Lecture Notes: A Minibinder Against a Bacterial Universal Stress Protein

The starting design is a 65-residue minibinder that sits on a bacterial universal stress protein with its first strand, the loop before it, and its only helix against the target. No experiment stands behind these notes: the structures and the effects on binding alike are computed by models, not measured.

The target sequence is: MIIVVGADGSDRSIVALRRAIQFADAWGAQLHVVHVMHIPSSLLGALSQVPTDLASLEQAQRQMVWNVIDPVIEGAPMDMERVDLDGYPADAIVEYAKKVKADLIVVGSRGRGELAALVLGSTSHRIVHISPCDVLVVKAPFE

The starting binder sequence is: NYSDRIPIIRVYIVGKYYYDIYPPLDNPYGDGIERFDLVQYKLDGTEKRIVKNATLDEIVEILRQ

In silico complex, binder last:
Amino acid sequence: MIIVVGADGSDRSIVALRRAIQFADAWGAQLHVVHVMHIPSSLLGALSQVPTDLASLEQAQRQMVWNVIDPVIEGAPMDMERVDLDGYPADAIVEYAKKVKADLIVVGSRGRGELAALVLGSTSHRIVHISPCDVLVVKAPFE
Amino acid sequence: NYSDRIPIIRVYIVGKYYYDIYPPLDNPYGDGIERFDLVQYKLDGTEKRIVKNATLDEIVEILRQ
């Protein structure tokens, strides 16, 4: 059994990651922690007008995200893969899940509070729509 | 508040500063123009300046300073 969890280092994604660890532990599943590097194309175009090394900035951003994720997954009792992808987050996650024949995709919901709990973020909404397997949407705790 | 701990991208300016670029917390303009929030830090991580609702052109100007 393979569980894929999307993680972008946000508080919401960490909640989803912790829940995915609980499910992987309970089911004896492999857990694939997937990060997708995505900068809006308009912003990327603006950054190209500035004398910066975009490749170095992207690598530093990936490291920043993994520095947040790694402590959460350290010592987890199951077989685990760290996966770093490029592209549009929902499409990249679904394509990876198809490739590894994942049984479950775990994602965070959008935002906070009860009204936000009824509304999915754009990434989670698209994943639910196009996923080849079951999707678990993890809600944020009440505040 | 920038409750998301991870910006879209962190941009280093040679010598002194880095900028974290975020989606805007709010966008009061309603004009359809794409905007972002920037937080300027000294390299030691201390916060120095916040620029809310910057346009793409404003971002380029800020980062060229």
């Amino acid at each position: 059994m393979i569980i894929v969890v999307g993680a972008d280092g946000s508080d919401r994604s960490i909640v989803a990651l912790r829940r995915a660890i609980q499910f992987a532990d309970a089911w004896g599943a492999q857990l694939h922690v997937v990060h997708v590097m995505h900068i809006p194309s308009s912003l990327l175009g603006a950054l190209s007008q500035v004398p910066t090394d975009l490749a170095s900035l992207e690598q530093a951003q990936r490291q920043m995200v993994w520095n947040v994720i790694d402590p959460v997954i350290e010592g987890a009792p199951m077989d685990m893969e760290r996966v770093d992808l490029d592209g549009y987050p929902a499409d990249a996650i679904v394509e990876y899940a198809k490739k590894v024949k994942a049984d479950l995709i775990v994602v965070g919901s959008r935002g906070r509070g009860e009204l936000a709990a009824l509304v999915l973020g754009s990434t989670s909404h698209r994943i639910v729509h196009i996923s080849p397997c079951d999707v678990l949407v993890v809600k944020a705790p009440f505040e | 508040n920038y409750s998301d701990r991870i910006p879209i991208i962190r941009v280093y300016i040679v010598g002194k500063y880095y900028y974290d670029i975020y989606p805007p917390l709010d966008n009061p303009y309603g004009d359809g123009i794409e905007r972002f929030d920037l937080v300027q830090y000294k390299l030691d991580g201390t916060e120095k300046r916040i620029v809310k609702n910057a346009t793409l052109d404003e971002i380029v100007e800020i980062l060229r300073q």

In the starting model, the binder's Ile6 lies against the target's Gly9, Met64, Val65 and Val68, and Pro7 makes a backbone hydrogen bond to Gln61. Along the first strand, Ile8 and Ile9 cover Ile39, with Leu43 under Ile8 and Leu57 under Ile9. The binder's Phe36, on its third strand, also meets Leu43. On the helix, Leu56, Val60, Leu63 and Arg64 follow the target from Ser42 to Val50. Polar contacts lie around this greasy core: Arg5 forms a salt bridge with the target's Asp11, and Glu34 hydrogen-bonds to Ser42. Each variant below is compared with the template, meaning the best design so far.

1. The combined change R5L, L56I, I59R and R64Y is predicted to hurt binding severely, so the starting design remains the template. Before the mutations, Arg5 pairs with the target's Asp11, Leu56 packs against Ser42, Leu43 and Ala46, Ile59 only grazes Leu43, and Arg64 hydrogen-bonds to the backbone of Gln49. Afterward the model finds no reliable placement for the binder, so the new contacts cannot be read. R5L does remove the positive charge that faces Asp11, which may contribute, but four mutations arrive together and none can be blamed alone.

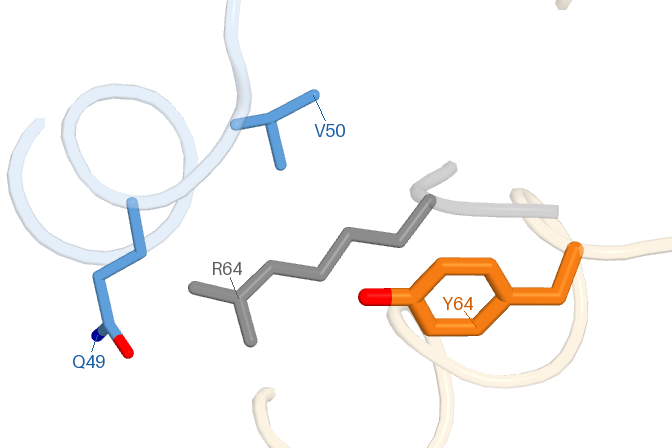
Close-up of R64Y laid onto the earlier design's pose, with the old side chain in gray, the new one in orange, and the target's Gln49 and Val50 in blue. In every panel, a dashed line is a polar contact in that particular model; the text counts only contacts that most of the models share.

2. If you make E47L, L56A, D57E and R64L together in this binder, predicted binding to the target goes up, and this variant becomes the template. On the helix, Ala56 keeps contact with the target's Ser42 but gives up Leu43 and Ala46. Leu64 trades Arg64's hydrogen bond to the Gln49 backbone for packing against Val50. Positions 47 and 57 have no steady target contact before or after. Elsewhere, Phe36 gains Pro40 while Ile9 loses Ile39. A nonpolar leucine beside a nonpolar valine is a plausible contributor, though the four mutations are not separated.

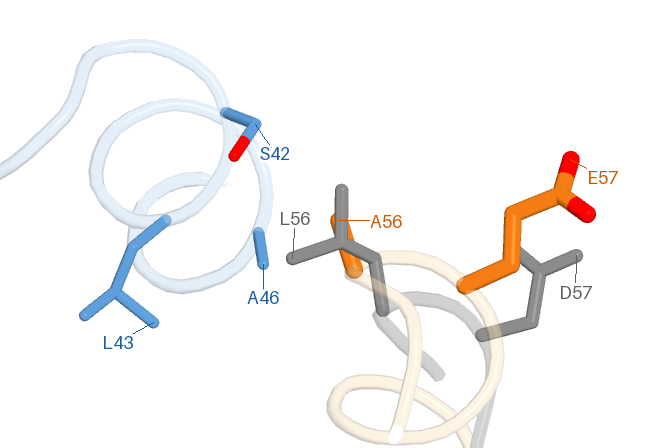
Close-up of L56A and D57E, with the target's Ser42, Leu43 and Ala46.

3. Next comes the template carrying V11E, which is predicted to underperform it in binding the target; the template stays as it was. On the first strand, Val11 rests on the target's Leu57, whereas Glu11 lies against Met64 instead. The neighborhood rearranges too: Ile6 lets go of Val65 and Val68, and Pro7 moves its backbone hydrogen bond from Gln61 to Arg112. The likely reason is that a negatively charged side chain is a poor match for this nonpolar surface.

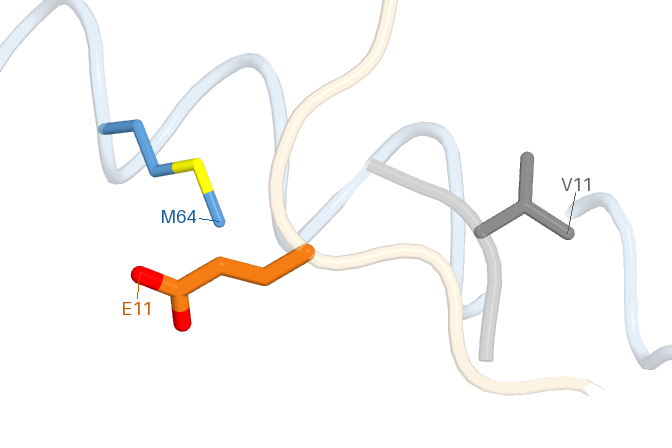
Close-up of V11E, the old binder laid onto the new pose, with the target's Met64.

4. It is Y12P whose consequences for binding are reported here: predicted binding improves, and the mutation is carried forward into the template. Tyr12, on the first strand, only brushes the target's Thr52 and Leu57. Pro12 packs properly on Leu57, and on the helix Ile59 now reaches Ala46. One inference is that the small, nonpolar proline suits Leu57 better than the larger tyrosine with its polar hydroxyl.

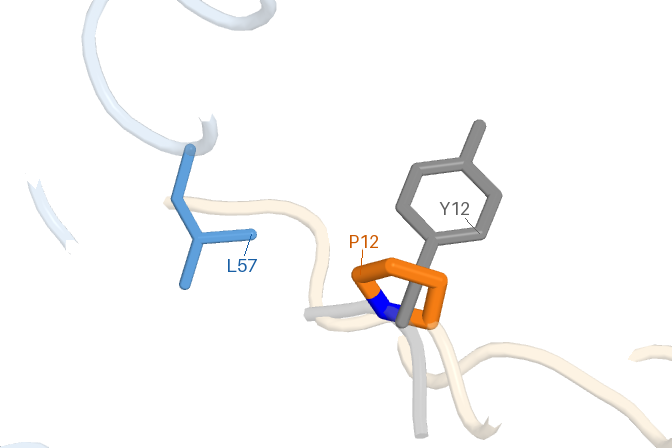
Close-up of Y12P, with the target's Leu57.

5. After I6L, the interface with the target is predicted to be about as stable as before, and the template keeps its isoleucine. Position 6 sits in the loop leading into the first strand. Leu6 packs on the same four target residues as Ile6 does: Gly9, Met64, Val65 and Val68. The two side chains are similar in size and equally nonpolar, which probably explains the tie.

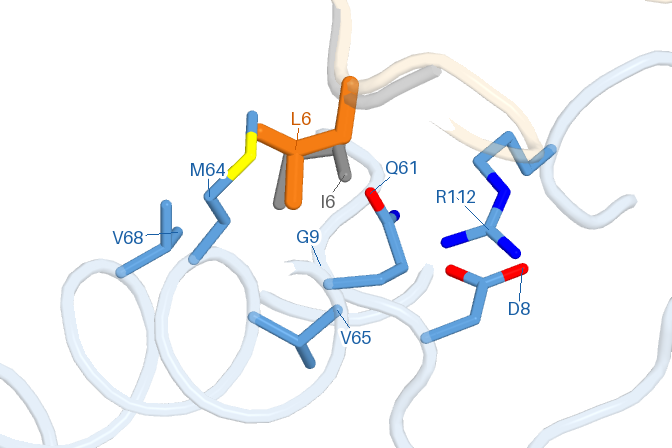
Close-up of I6L, with the target's Asp8, Gly9, Gln61, Met64, Val65, Val68 and Arg112.

6. The combined change P7M, E34Y, F36Y and L64D is expected to hurt binding badly, and the template is retained. Met7 keeps both the backbone hydrogen bond to the target's Gln61 and the packing on Met64. Tyr36 still covers Pro40 and Leu43 and adds hydrogen bonds to Ser42 and to the backbone of Leu43. By contrast, Tyr34 loses Glu34's hydrogen bond to Ser42, and Asp64 hardly meets Val50, where Leu64 had packed. A charged aspartate beside that valine is a reasonable suspect, but the group is not taken apart.

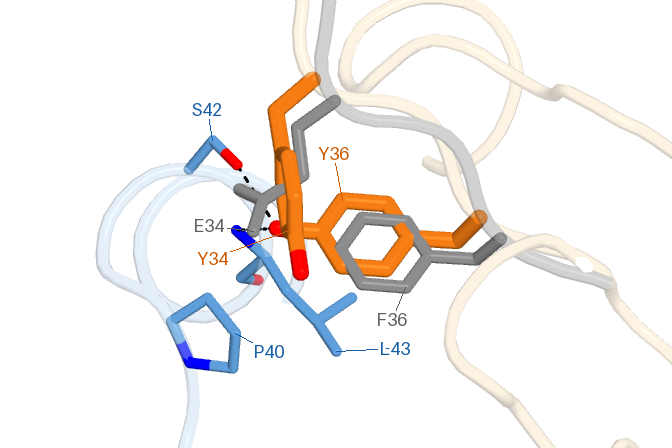
Close-up of F36Y and E34Y, with the target's Pro40, Ser42 and Leu43.

7. If you make I8L, R10A, F36L and L64F together in this binder, predicted binding goes down sharply, so the template does not change. In the template, Ile8 packs on the target's Ile39, Pro40 and Leu43, Arg10 on Met64, Phe36 on Pro40 and Leu43, and Leu64 on Val50. The variant has no dependable modelled pose, so there are no new contacts to compare. All four replacements are nonpolar, and the available contacts do not show which one does the damage.

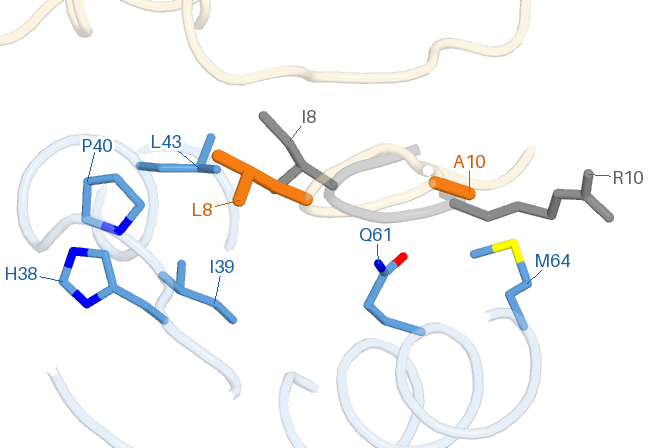
Close-up of I8L and R10A, with the target's His38, Ile39, Pro40, Leu43, Gln61 and Met64.

8. Now consider the binder carrying E34Q, which is predicted to match the template in binding the target; the template keeps Glu34. This loop residue hydrogen-bonds to the target's Ser42 as glutamate, while Gln34 makes only slight contact there. Since losing the hydrogen bond costs so little in the prediction, it probably contributes little to binding.

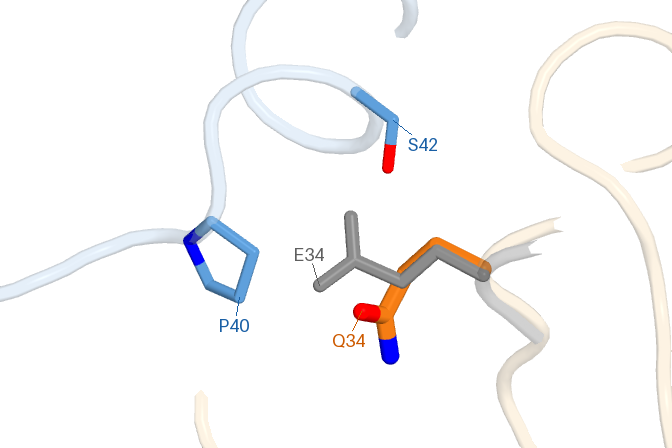
Close-up of E34Q, with the target's Pro40 and Ser42.

9. It is I8L, made alone, whose consequences are reported here: predicted binding holds, and the template keeps Ile8. On the first strand, Leu8 still packs on the target's Pro40 and Leu43 but no longer on Ile39. The exchange preserves the nonpolar character and nearly the same bulk, which is probably why the lost contact matters little. It also suggests that I8L is not enough by itself to account for the result of variant 7.

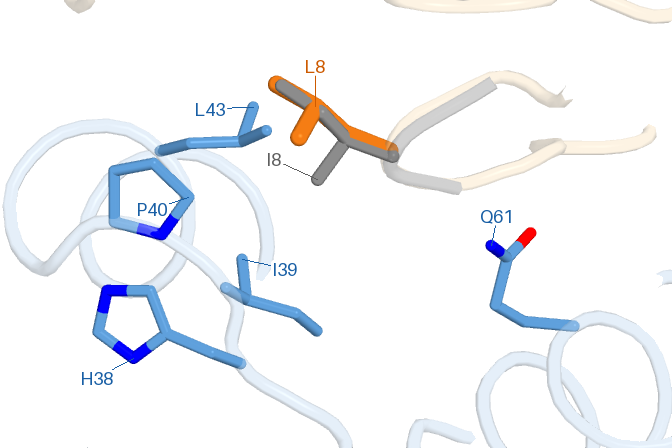
Close-up of I8L, with the target's His38, Ile39, Pro40, Leu43 and Gln61.

10. The interface with the target after S3E is predicted to be about as stable as before, and the template is unchanged. Position 3 is in the loop near the start of the binder. Neither Ser3 nor Glu3 has a steady contact with the target, so even adding a negative charge has little to act on.

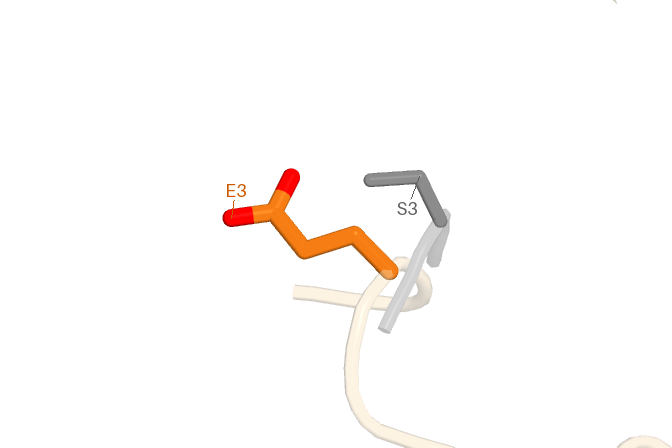
Close-up of S3E, where no target residue is close enough to be drawn.

11. The combined change I8T, I9T, L63A and L64H is predicted to hurt binding severely, and the template stands. The original side chains all meet nonpolar target residues: Ile8 on Ile39, Pro40 and Leu43, Ile9 on Leu57, and both Leu63 and Leu64 on Val50. The replacements are smaller or more polar, and the model no longer places the binder with confidence. Loss of greasy surface is the likely theme, although the share of each mutation is unknown.

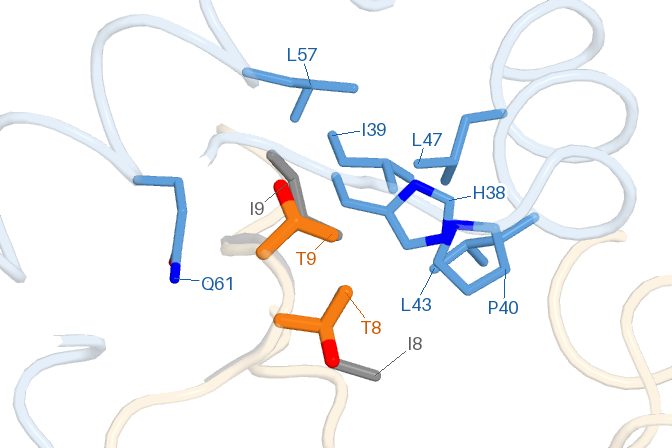
Close-up of I8T and I9T, with the target's His38, Ile39, Pro40, Leu43, Leu47, Leu57 and Gln61.

12. If you make I6T, V11I, V60I and L63Y together in this binder, predicted binding goes down by a large margin, so the template is kept. Thr6 gains a hydrogen bond to the backbone of the target's Gly9 but gives up Ile6's packing on Met64, Val65 and Val68. Ile11 packs on Leu47, Ile60 on Ala46 and Val50, and Tyr63 on Val50 and Thr52, so those three positions stay engaged. The smaller, more polar threonine in a greasy pocket is the most visible loss, but this remains an inference from a group of four.

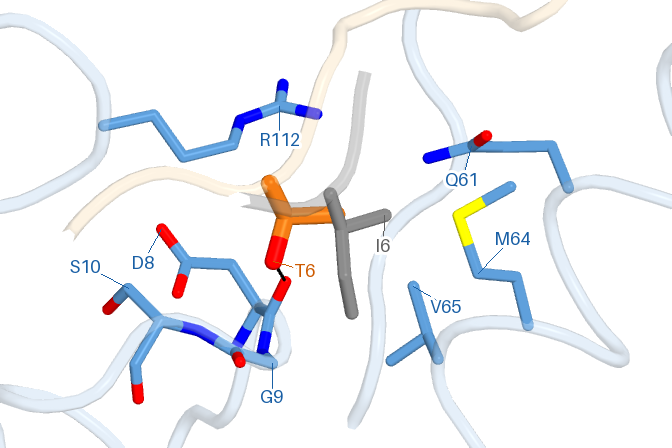
Close-up of I6T, with the target's Asp8, Gly9, Ser10, Gln61, Met64, Val65 and Arg112.

13. This time the binder carries I6E, I8Y, I9V and R10M, and it is predicted to fall far short of the template, which stays in place. Glu6 leaves the nonpolar cluster and ends up near the target's Asp8, like charge facing like charge. The other three keep useful contacts: Tyr8 on His38, Pro40 and Leu43, Val9 on Ile39, Leu47 and Leu57, and Met10 on Gln61 and Met64. Charge repulsion at position 6 is therefore a plausible cause, though not an isolated one.

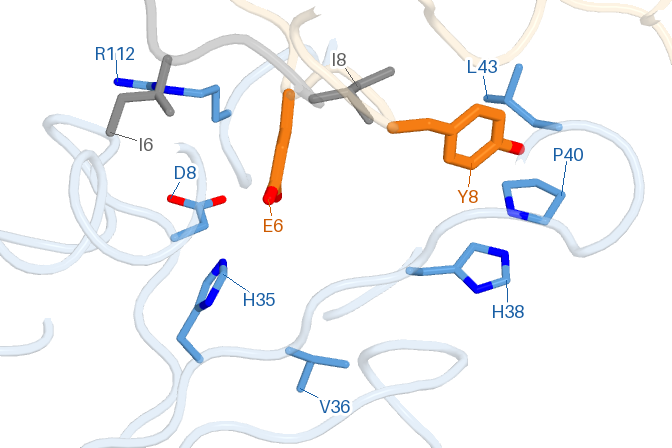
Close-up of I8Y and I6E, with the target's Asp8, His35, Val36, His38, Pro40, Leu43 and Arg112.

14. It is L63P whose consequences for binding are reported here: predicted binding worsens greatly, and the template retains Leu63. This helix residue packs on the target's Val50, and Pro63 has no steady target contact. The effect spreads, as Leu64 also loses Val50, Ile59 loses Ala46, and Ile8 loses Pro40. Proline fits poorly within a helix, which probably explains why neighbors suffer too.

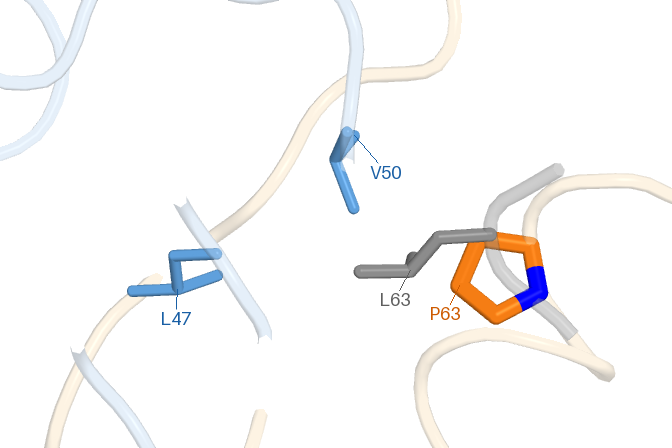
Close-up of L63P, with the target's Leu47 and Val50.

15. After F36V, the interface with the target is predicted to be less stable, and the template keeps Phe36. On the third strand, Phe36 covers the target's Pro40 and Leu43, whereas Val36 makes no steady contact. Glu34 compensates somewhat by packing on Ser42 and hydrogen-bonding to its backbone. Valine is probably too small to fill the space left by the aromatic ring.

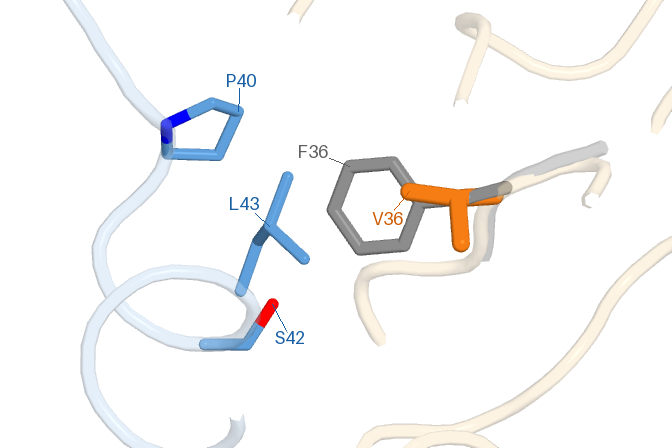
Close-up of F36V, with the target's Pro40, Ser42 and Leu43.

16. The combined change I6V, I8L, I9W and F36I is predicted to hurt binding severely, leaving the template as it was. Trp9 gathers many contacts, including the target's Met37, Ile39, Leu43, Leu57 and Glu58, and hydrogen-bonds to the backbone of His38. Yet the binder shifts: Val6 loses its nonpolar packing, Leu8 moves to Arg112, and both Pro7 and Arg10 leave Met64. The bulk of tryptophan may be what displaces the strand, but the four mutations cannot be separated.

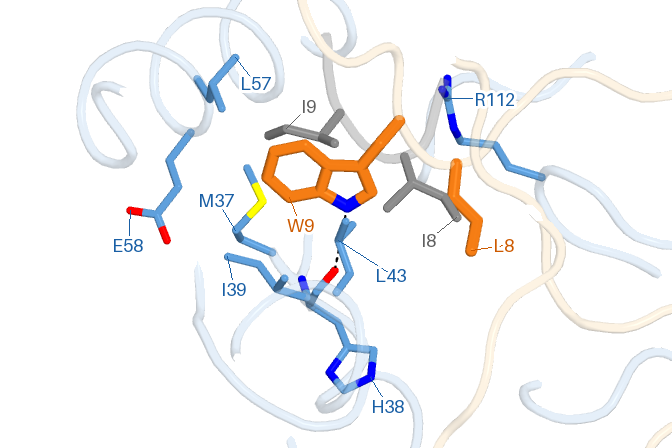
Close-up of I9W and I8L, with the target's Met37, His38, Ile39, Leu43, Leu57, Glu58 and Arg112.

17. If you make L63M in this binder, predicted binding to the target goes down, and the template still carries leucine. Met63 continues to pack on the target's Val50, so the direct contact does not explain the result. Around it, Ile8 loses Pro40 and Ile59 loses Ala46, while Ile6 gains Arg112 and Ile9 gains Ile39. The contacts are mixed and leave the cause open.

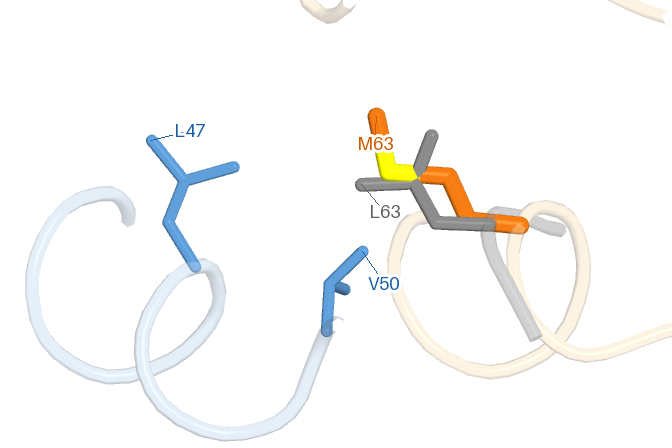
Close-up of L63M, with the target's Leu47 and Val50.

18. Here the template takes on P12W, F36Y, A56R and V60Y, a variant predicted to bind far worse than the template, which is therefore unchanged. The binder settles in a different place altogether. Trp12 leaves the target's Leu57 for Val128 and Val137, Tyr36 has no steady contact, Arg56 barely meets Gln22, and Tyr60 swaps Ala46 and Gln49 for Phe23, Ala26 and Trp27. Three of the replacements are much bulkier than the originals, which may not fit the old site, but no single one can be held responsible.

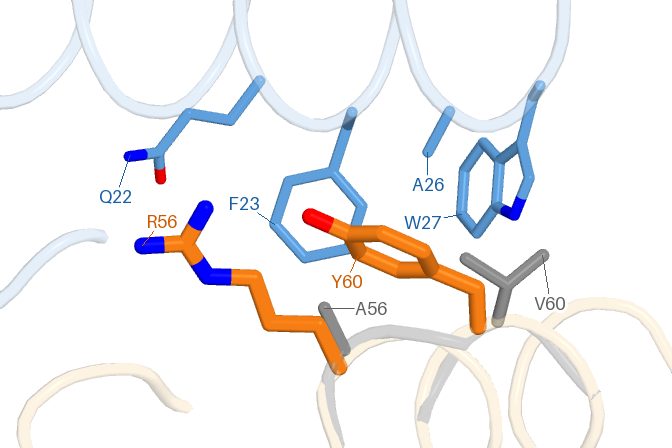
Close-up of V60Y and A56R, the old binder laid onto the new pose, with the target's Gln22, Phe23, Ala26 and Trp27.

The best design overall is thus the one from variant 4, the starting binder with Y12P, E47L, L56A, D57E and R64L. It is predicted to bind far better than the starting design.

The final binder sequence is: NYSDRIPIIRVPIVGKYYYDIYPPLDNPYGDGIERFDLVQYKLDGTLKRIVKNATAEEIVEILLQ

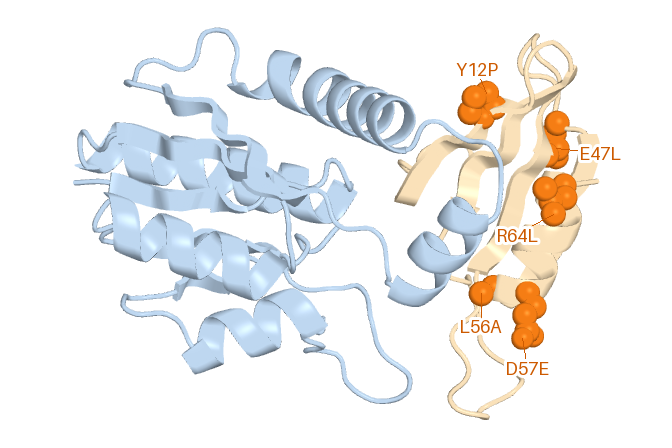
The whole final complex, with the target in pale blue, the binder in pale orange, and the side chains that differ from the start as orange spheres.

What does this target want from a binder? The predictions favor a continuous nonpolar face. At position 6, isoleucine or leucine serves equally well against the target's Gly9, Met64, Val65 and Val68; threonine, valine and glutamate there appear only in groups that fare far worse. Position 8 likewise accepts isoleucine or leucine over Pro40 and Leu43. Near Leu57, the predictions favor valine over glutamate at position 11 and proline over tyrosine at position 12. Phenylalanine at position 36 is favored over valine for covering Pro40 and Leu43.

On the helix, leucine at position 63 is favored over methionine and, more strongly, over proline. Alanine at 56 and leucine at 64 belong to a successful group, so their separate value is uncertain. Positions 3 and 34 look tolerant in the single mutations tried, S3E and E34Q.

The things to avoid are charge against the nonpolar surface, proline within the helix, and side chains too small to fill their space. Large aromatic replacements on the first strand deserve caution, since the tryptophans at 9 and 12 come in groups whose poses move. Variant 16 adds a general lesson: a residue can gain many contacts while the predicted binding of the whole design gets worse.